The target is the type II toxin-antitoxin system RelE/ParE family toxin from Alphaproteobacteria.

Target: MQVIFTPRALQHIENLHAYLTDQASELTADRYVGRIVAYCQRLDVFPLRGTRRDDIIPGLRIIGFEHRVNIAFIATAETVLIEGVFYGGQDYEASFREPE

Starting nanobody: QVQLQESGGGLVQAGGSLRLSCAASGRTYLINYIGWFRKAPGKEREFVAAINMVNGRTYYADSVKGRFAFSRDNAKNTVYLQMNSLKPEDTAVYYCVALGINNFGDIFNDGYDYWGQGTQVTVSS

Predicted starting complex, target first:
């Protein structure tokens, strides 16, 4: 099973890294973002975790990382598609309602 | 951007040891595997070893199994390749390589996203 990061998810990761670099340090941002990415990469082991949010996107699941990050993903038989990475109180629902 | 810097190459007598280092810098959170390829004159680049940065699993070419071993320092984004019982056949330029998170290429093929400049390892008789 493959874990794929969408362009949107990659942009979210870059934005979070920039935010943490500004708020703390590049070292802190590297370490924390690195842990988030590694966590996403392990979602293929137990892909049916998290809360289903089919009301937003069919098949969407939301799982928390350390109570500070919400990871949005869709799992199929062959892939785990990381749709987004949201920090703090970000409104991930609004993000997915916007046009492409 | 990920940059890879090798060190630790040199000249050693057959039966000797060297330790190669690969320090990764830049957007290292995008790396899934770090590994080593080598290129000897007149030969194609060949896979030597790789480590999965998520689960720590290691992979070795048959020609180096039991002689070469990975270790890593996660705090420094650095991997080490301990090369023991070196043979003249191990003489090559050794390249550190890294495979990105969305690249599902075979880790044994040379389709890695990031390549270091290489470090010469020469094993004399």

Residues are numbered sequentially along each chain. Every structure and effect described below was computed by a model that predicts structures and scores their interfaces, and none has been confirmed by experiment.

## Step 1: N32L, N102V, F104G

The first step made three substitutions in the starting nanobody. In CDR1, N32 hydrogen-bonded to the target's Q41. In CDR3, the N102 side chain hydrogen-bonded to the backbone of the target's F5 and packed against that residue, while F104 lay on Q2, V3 and I4 of the same target strand.

Once all three were made, the binder was predicted to grip the target far more loosely than the starting design, which therefore remained the working design. The model settled on no reliable placement, so there were no new contacts to read. F104G removed a whole aromatic side chain, a plausible contributor, but the three effects can't be separated.

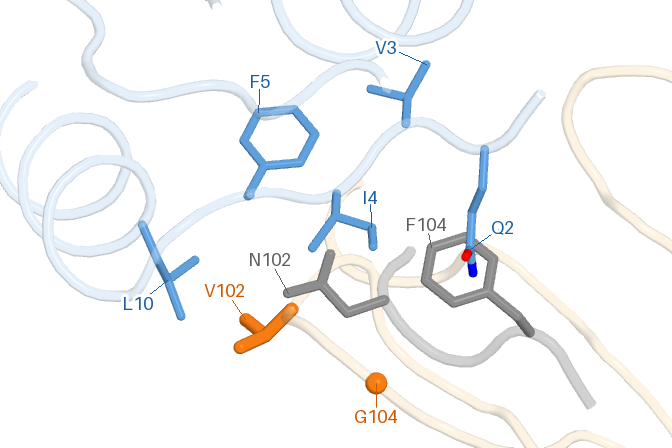
N102V and F104G, with target residues Q2, V3, I4, F5 and L10; the old side chains are gray, the new ones orange and the target's residues blue. Dashes in these pictures mark polar contacts in a single prediction; only those that persist from model to model count as bonds in the text.

## Step 2: Y29S, I101F

Y29 in CDR1 packed against the target's helical residues I13, H17 and V33 and hydrogen-bonded to E14. I101 in CDR3 sat against F5 and V37. The step cut the tyrosine down to serine and replaced the isoleucine with a larger aromatic residue.

The pair was predicted to be a large setback, and the working design stayed put. Its interface could not be modelled with confidence. Serine is too small to replace tyrosine's broad contact, which may account for part of the loss; the share due to I101F is unknown.

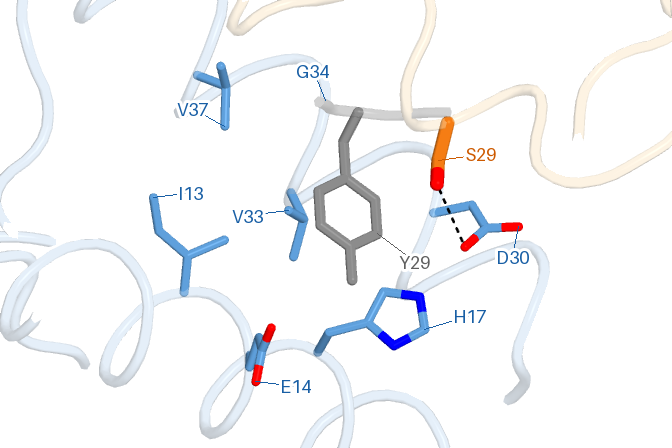
Y29S, with target residues I13, E14, H17, D30, V33, G34 and V37.

## Step 3: F104N

This step changed F104 alone, the CDR3 residue resting on the target's Q2, V3 and I4.

The note re F104N: predicted to weaken affinity for the target, and not carried forward. N104 kept only Q2. The binder's N102 picked up contact with I4, but V54 in CDR2 lost its packing on Q41 and R42. Asparagine's polar amide was probably a poor substitute for a large nonpolar ring beside V3 and I4.

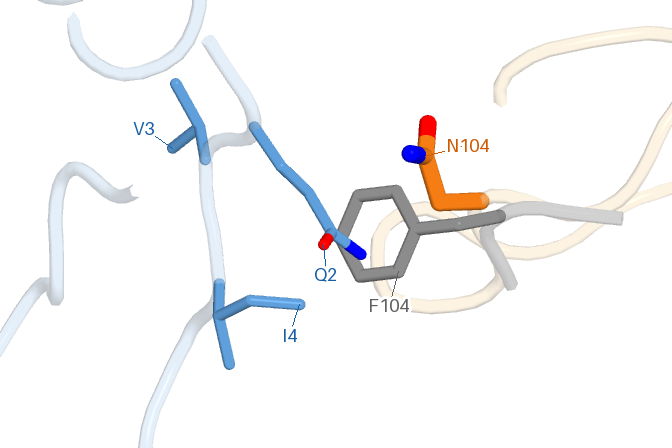
F104N, with target residues Q2, V3 and I4.

## Step 4: N32S, I101L, N102L

Three contact positions changed together: N32, with its hydrogen bond to the target's Q41; I101, packed on F5 and V37; and N102, whose side chain bonded to the F5 backbone.

The binder bearing all three was predicted to engage the target far less tightly than the working design, which was kept. No dependable pose emerged. Leucine at 102 cannot make asparagine's side-chain hydrogen bond, a likely part of the problem, though the step does not isolate it.

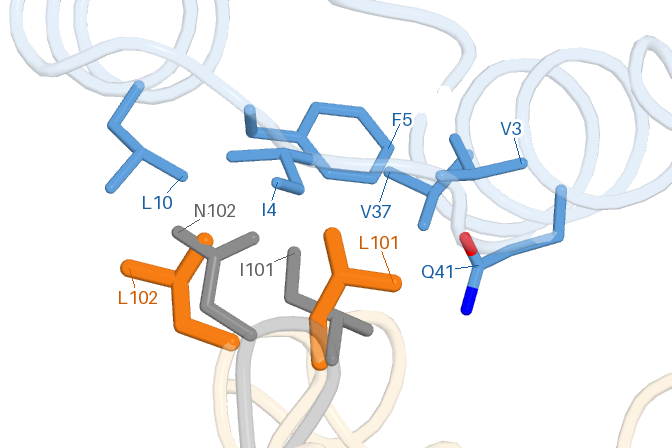
I101L and N102L laid onto the earlier design's pose, with target residues V3, I4, F5, L10, V37 and Q41.

## Step 5: L30V, V54Q, N102S

L30 in CDR1 made only light contact with the target's L10 and E14. V54 in CDR2 packed on Q41 and R42, and N102 held the F5 backbone. The substitutions shortened the first, made the second polar and shrank the third.

With these three on the binder, the prediction was looser binding, so none was adopted. S102 kept the hydrogen bond to the F5 backbone but lost its packing there. V30 still grazed L10, Q54 held Q41 but not R42, and F104 came away from Q2 and V3. The backbone of I101 gained a hydrogen bond to the backbone of F5, evidently without making up the difference. Reduced nonpolar packing is the likeliest common thread.

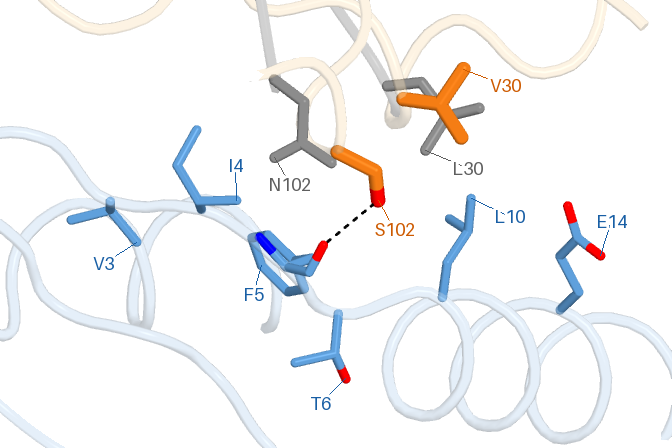
L30V and N102S, with target residues V3, I4, F5, T6, L10 and E14.

## Step 6: Y29H, L30I, F104L

Y29 was again the best-connected residue involved, touching the target's I13, H17 and V33 and bonding to E14. L30 lay lightly against L10 and E14, and F104 covered Q2, V3 and I4.

Once the three were in place, the binder was predicted to hold the target far more loosely than the working design, which continued unchanged. The new interface was too uncertain to interpret. Histidine is smaller and more polar than tyrosine and may have served the helical surface less well, but the other two substitutions remain possible causes.

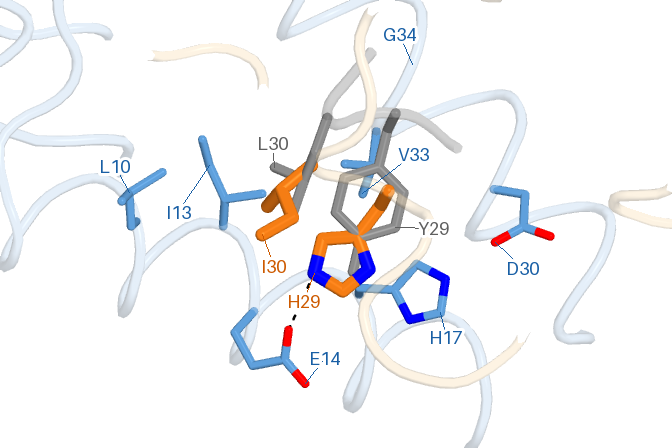
Y29H and L30I, with target residues L10, I13, E14, H17, D30, V33 and G34.

## Step 7: I101V, N102S, G105S

All three substitutions fell in CDR3. I101 packed on the target's F5 and V37, N102 bonded to the F5 backbone, and G105 had no lasting contact with the target.

Together they were likely a severe setback, by the model's reckoning, and the working design was retained. With no trustworthy placement, the contacts cannot say which substitution mattered, or whether the combination did.

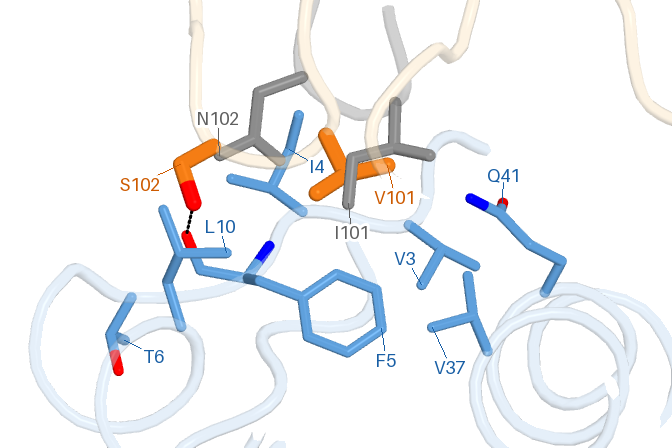
I101V and N102S, with target residues V3, I4, F5, T6, L10, V37 and Q41.

## Step 8: R27Y, Y29H

Both residues were in CDR1 and both met the target's E14: R27 through a salt bridge and packing, Y29 through a hydrogen bond. Y29 also packed on I13, H17 and V33.

The note re R27Y with Y29H: predicted to weaken affinity for the target greatly, and set aside. The model again gave no firm pose. Tyrosine at 27 carries no positive charge to pair with the acidic E14, a probable cost, but one that can't be separated from the change at 29.

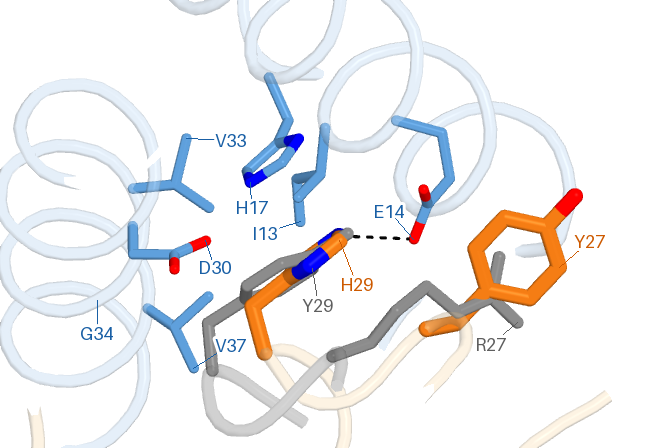
R27Y and Y29H, with target residues I13, E14, H17, D30, V33, G34 and V37.

## Step 9: I101V

Here I101 changed alone, trimming one carbon from the CDR3 side chain that packed on the target's F5 and V37.

The binder bearing I101V was predicted to engage the target more tightly than the working design did, and it became the new working design. V101 kept F5 but no longer reached V37, so the contacts do not explain the gain. A slightly smaller side chain may simply fit better here.

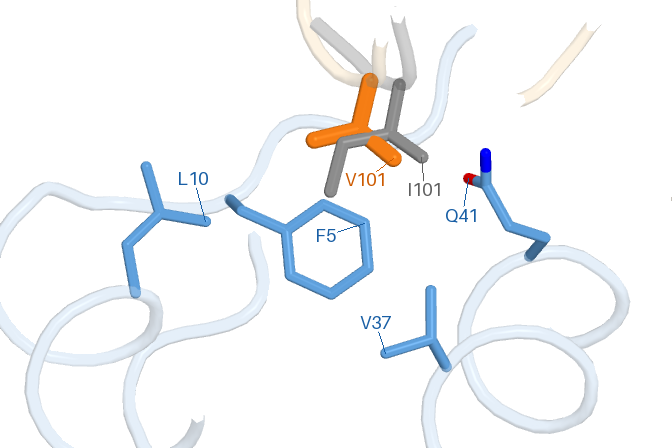
I101V, with target residues F5, L10, V37 and Q41.

## Step 10: L30W, N32L, F104L

From the new working design, L30 packed on the target's L10, N32 bonded to Q41, and F104 covered Q2, V3 and I4. The step put a large aromatic at 30 and leucine at the other two positions.

With this trio on the binder, tighter binding was predicted, and all three were carried forward. W30 packed on L10, I13, E14 and V37 and hydrogen-bonded to E14. L32 packed on Q41 in place of the old hydrogen bond, while L104 kept Q2 and I4 but gave up V3. Y29 lost I13. Tryptophan's size and its ability to hydrogen-bond probably helped, though the credit can't be divided.

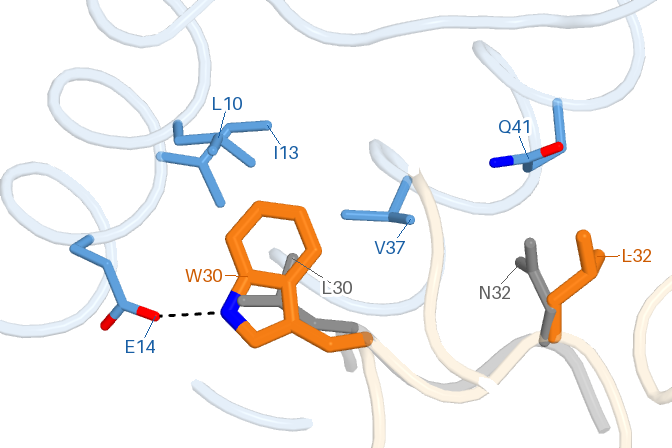
L30W and N32L, with target residues L10, I13, E14, V37 and Q41.

## Step 11: Y29S, L32I

Y29 now packed on the target's H17 and V33 and bonded to E14, while the recently introduced L32 packed on Q41. Both CDR1 residues were replaced.

Once this was done, the binder was predicted to grip the target much more loosely than the working design, so Y29 and L32 stayed. No reliable contacts could be read. Losing tyrosine's ring and hydrogen bond is a reasonable suspect; the leucine-to-isoleucine change is harder to judge.

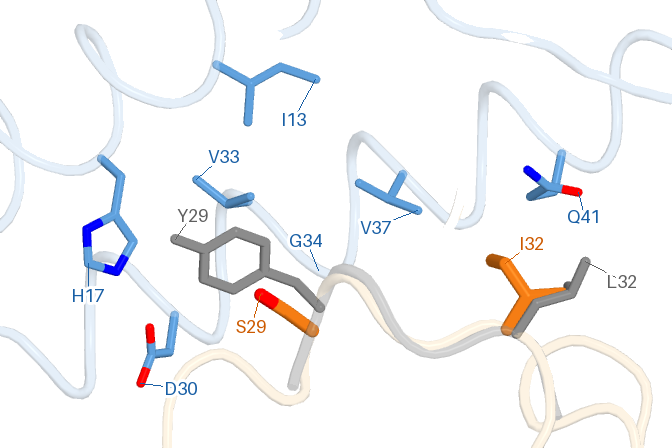
Y29S and L32I, with target residues I13, H17, D30, V33, G34, V37 and Q41.

## Step 12: L99K, G100L

L99 and G100 sit in CDR3, and neither had a lasting contact with the target. The step gave the first a positive charge and the second a bulky nonpolar side chain.

The pair was likely an improvement, according to the prediction, and became part of the working design. K99 and L100 still made no steady contact themselves. Elsewhere, W30 gained F5, V54 gained A38 and V101 gained Q41. An indirect effect on the loops is possible, but the contacts do not show how it would arise.

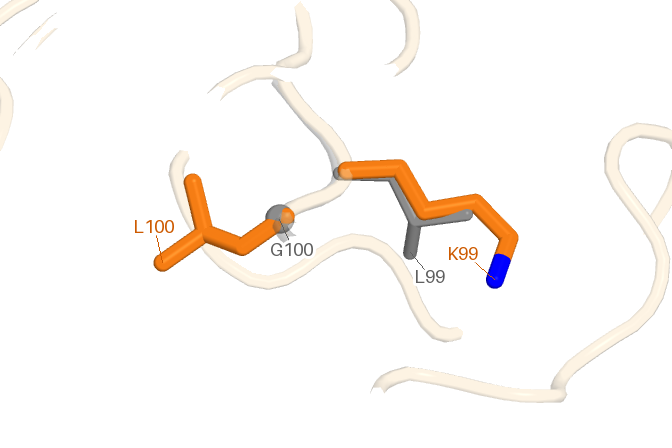
L99K and G100L, with no target residue close enough to be drawn.

## Step 13: V101I

This step restored the original isoleucine at 101, where V101 now packed on the target's F5 and Q41.

The note re V101I: predicted to weaken affinity for the target, and valine was kept. I101 held the same two residues, but R27 lost its packing on E14 and W30 its contact with F5. The result agrees with step 9, again suggesting that the extra bulk of isoleucine is unwelcome.

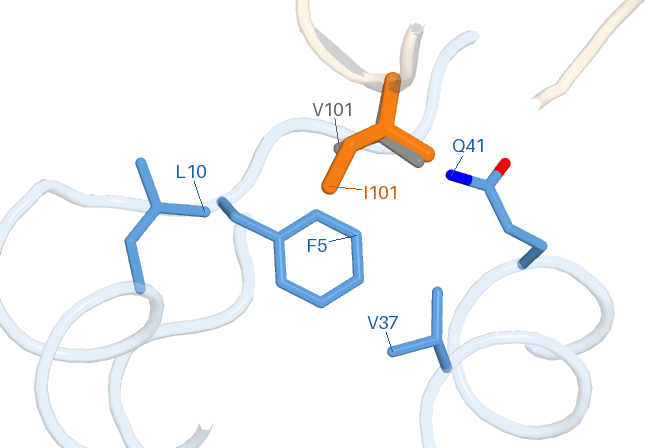
V101I, with target residues F5, L10, V37 and Q41.

## Step 14: N102G, L104R

N102 packed on the target's I4 and F5, with its side chain bonded to the F5 backbone. L104 packed on Q2 and I4. One substitution removed a side chain; the other introduced a long, charged one.

The binder bearing both was predicted to engage the target far less tightly than the working design, which stood. G102 had no steady contact. R104 packed on Q2 and hydrogen-bonded to it, but lost I4. Glycine has no side chain to supply the lost bond, a likely cause, though R104 may share the blame.

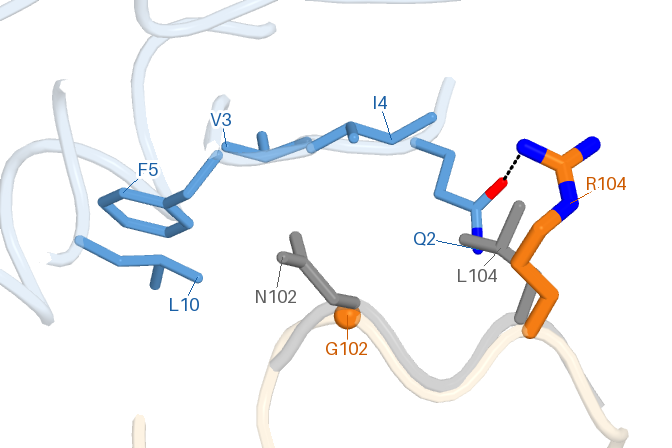
N102G and L104R, with target residues Q2, V3, I4, F5 and L10.

## Step 15: L104T

L104 was then changed alone, from a nonpolar side chain packed on the target's Q2 and I4 to a smaller one with a hydroxyl.

With L104T on the binder, the prediction was binding much like that of the working design, so leucine was left in place. T104 kept Q2 and lost I4. That contact apparently mattered little, perhaps because threonine retains some nonpolar character.

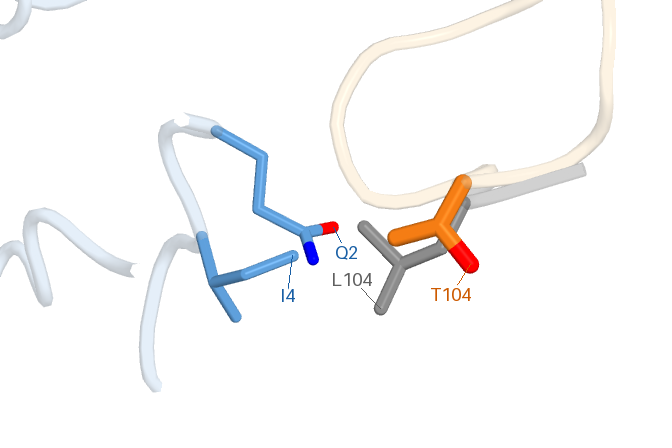
L104T, with target residues Q2 and I4.

## Step 16: N102V

The last step changed N102 alone, the residue packed on the target's I4 and F5 and bonded through its side chain to the F5 backbone.

Once N102V was made, the binder was predicted to grip the target far more loosely than the working design, and asparagine stayed. No confident interface was modelled. Valine is close to asparagine in size but cannot form the side-chain hydrogen bond, so losing that bond is the likeliest reason.

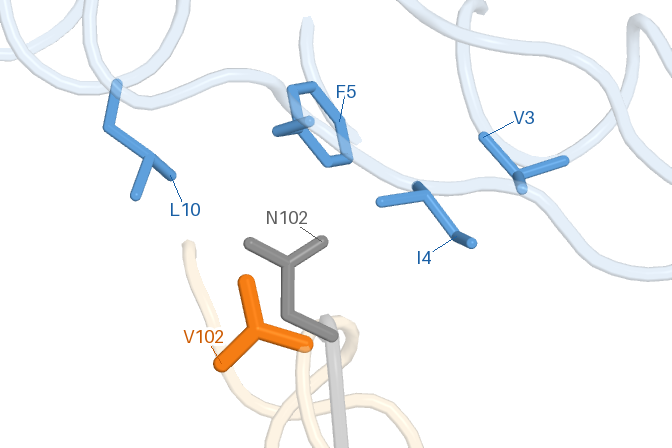
N102V laid onto the earlier design's pose, with target residues V3, I4, F5 and L10.

## The final design

The best design overall was the one reached in step 12, predicted to bind far better than the starting nanobody. It carries L30W, N32L, L99K, G100L, I101V and F104L.

Final nanobody: QVQLQESGGGLVQAGGSLRLSCAASGRTYWILYIGWFRKAPGKEREFVAAINMVNGRTYYADSVKGRFAFSRDNAKNTVYLQMNSLKPEDTAVYYCVAKLVNNLGDIFNDGYDYWGQGTQVTVSS

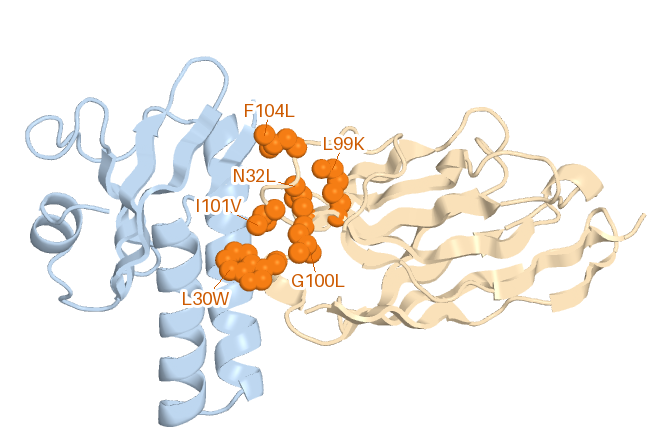
The whole final complex, with the target pale blue, the binder pale orange and the side chains that differ from the start as orange spheres.

## What this target wants from a binder

The predictions favor a CDR1 that covers the target's helical surface. Position 29 wants tyrosine: serine and histidine each failed twice, though always alongside other substitutions. Position 27 seems to want a positive charge facing E14, on the evidence of one combined step. Tryptophan at 30 offers broad packing plus a hydrogen bond to E14, and leucine at 32 suits Q41, but the two arrived together with F104L.

In CDR3, asparagine at 102 is the clearest requirement, because valine alone was predicted to be very costly. A side chain that can reach the F5 backbone is needed, though serine, which kept that bond, still appeared only in losing combinations. Position 101 favors compact, nonpolar valine over isoleucine, as tests in both directions agreed. Position 104 accepts leucine or threonine about equally; asparagine in place of the original phenylalanine was worse, and glycine and arginine appeared only in steps with large losses.

At 54 in CDR2, valine is the safer choice, since glutamine was tried only in a losing combination. Positions 99 and 100 can matter without touching the target, for reasons still unclear. Above all, avoid trading away tyrosine 29 or asparagine 102.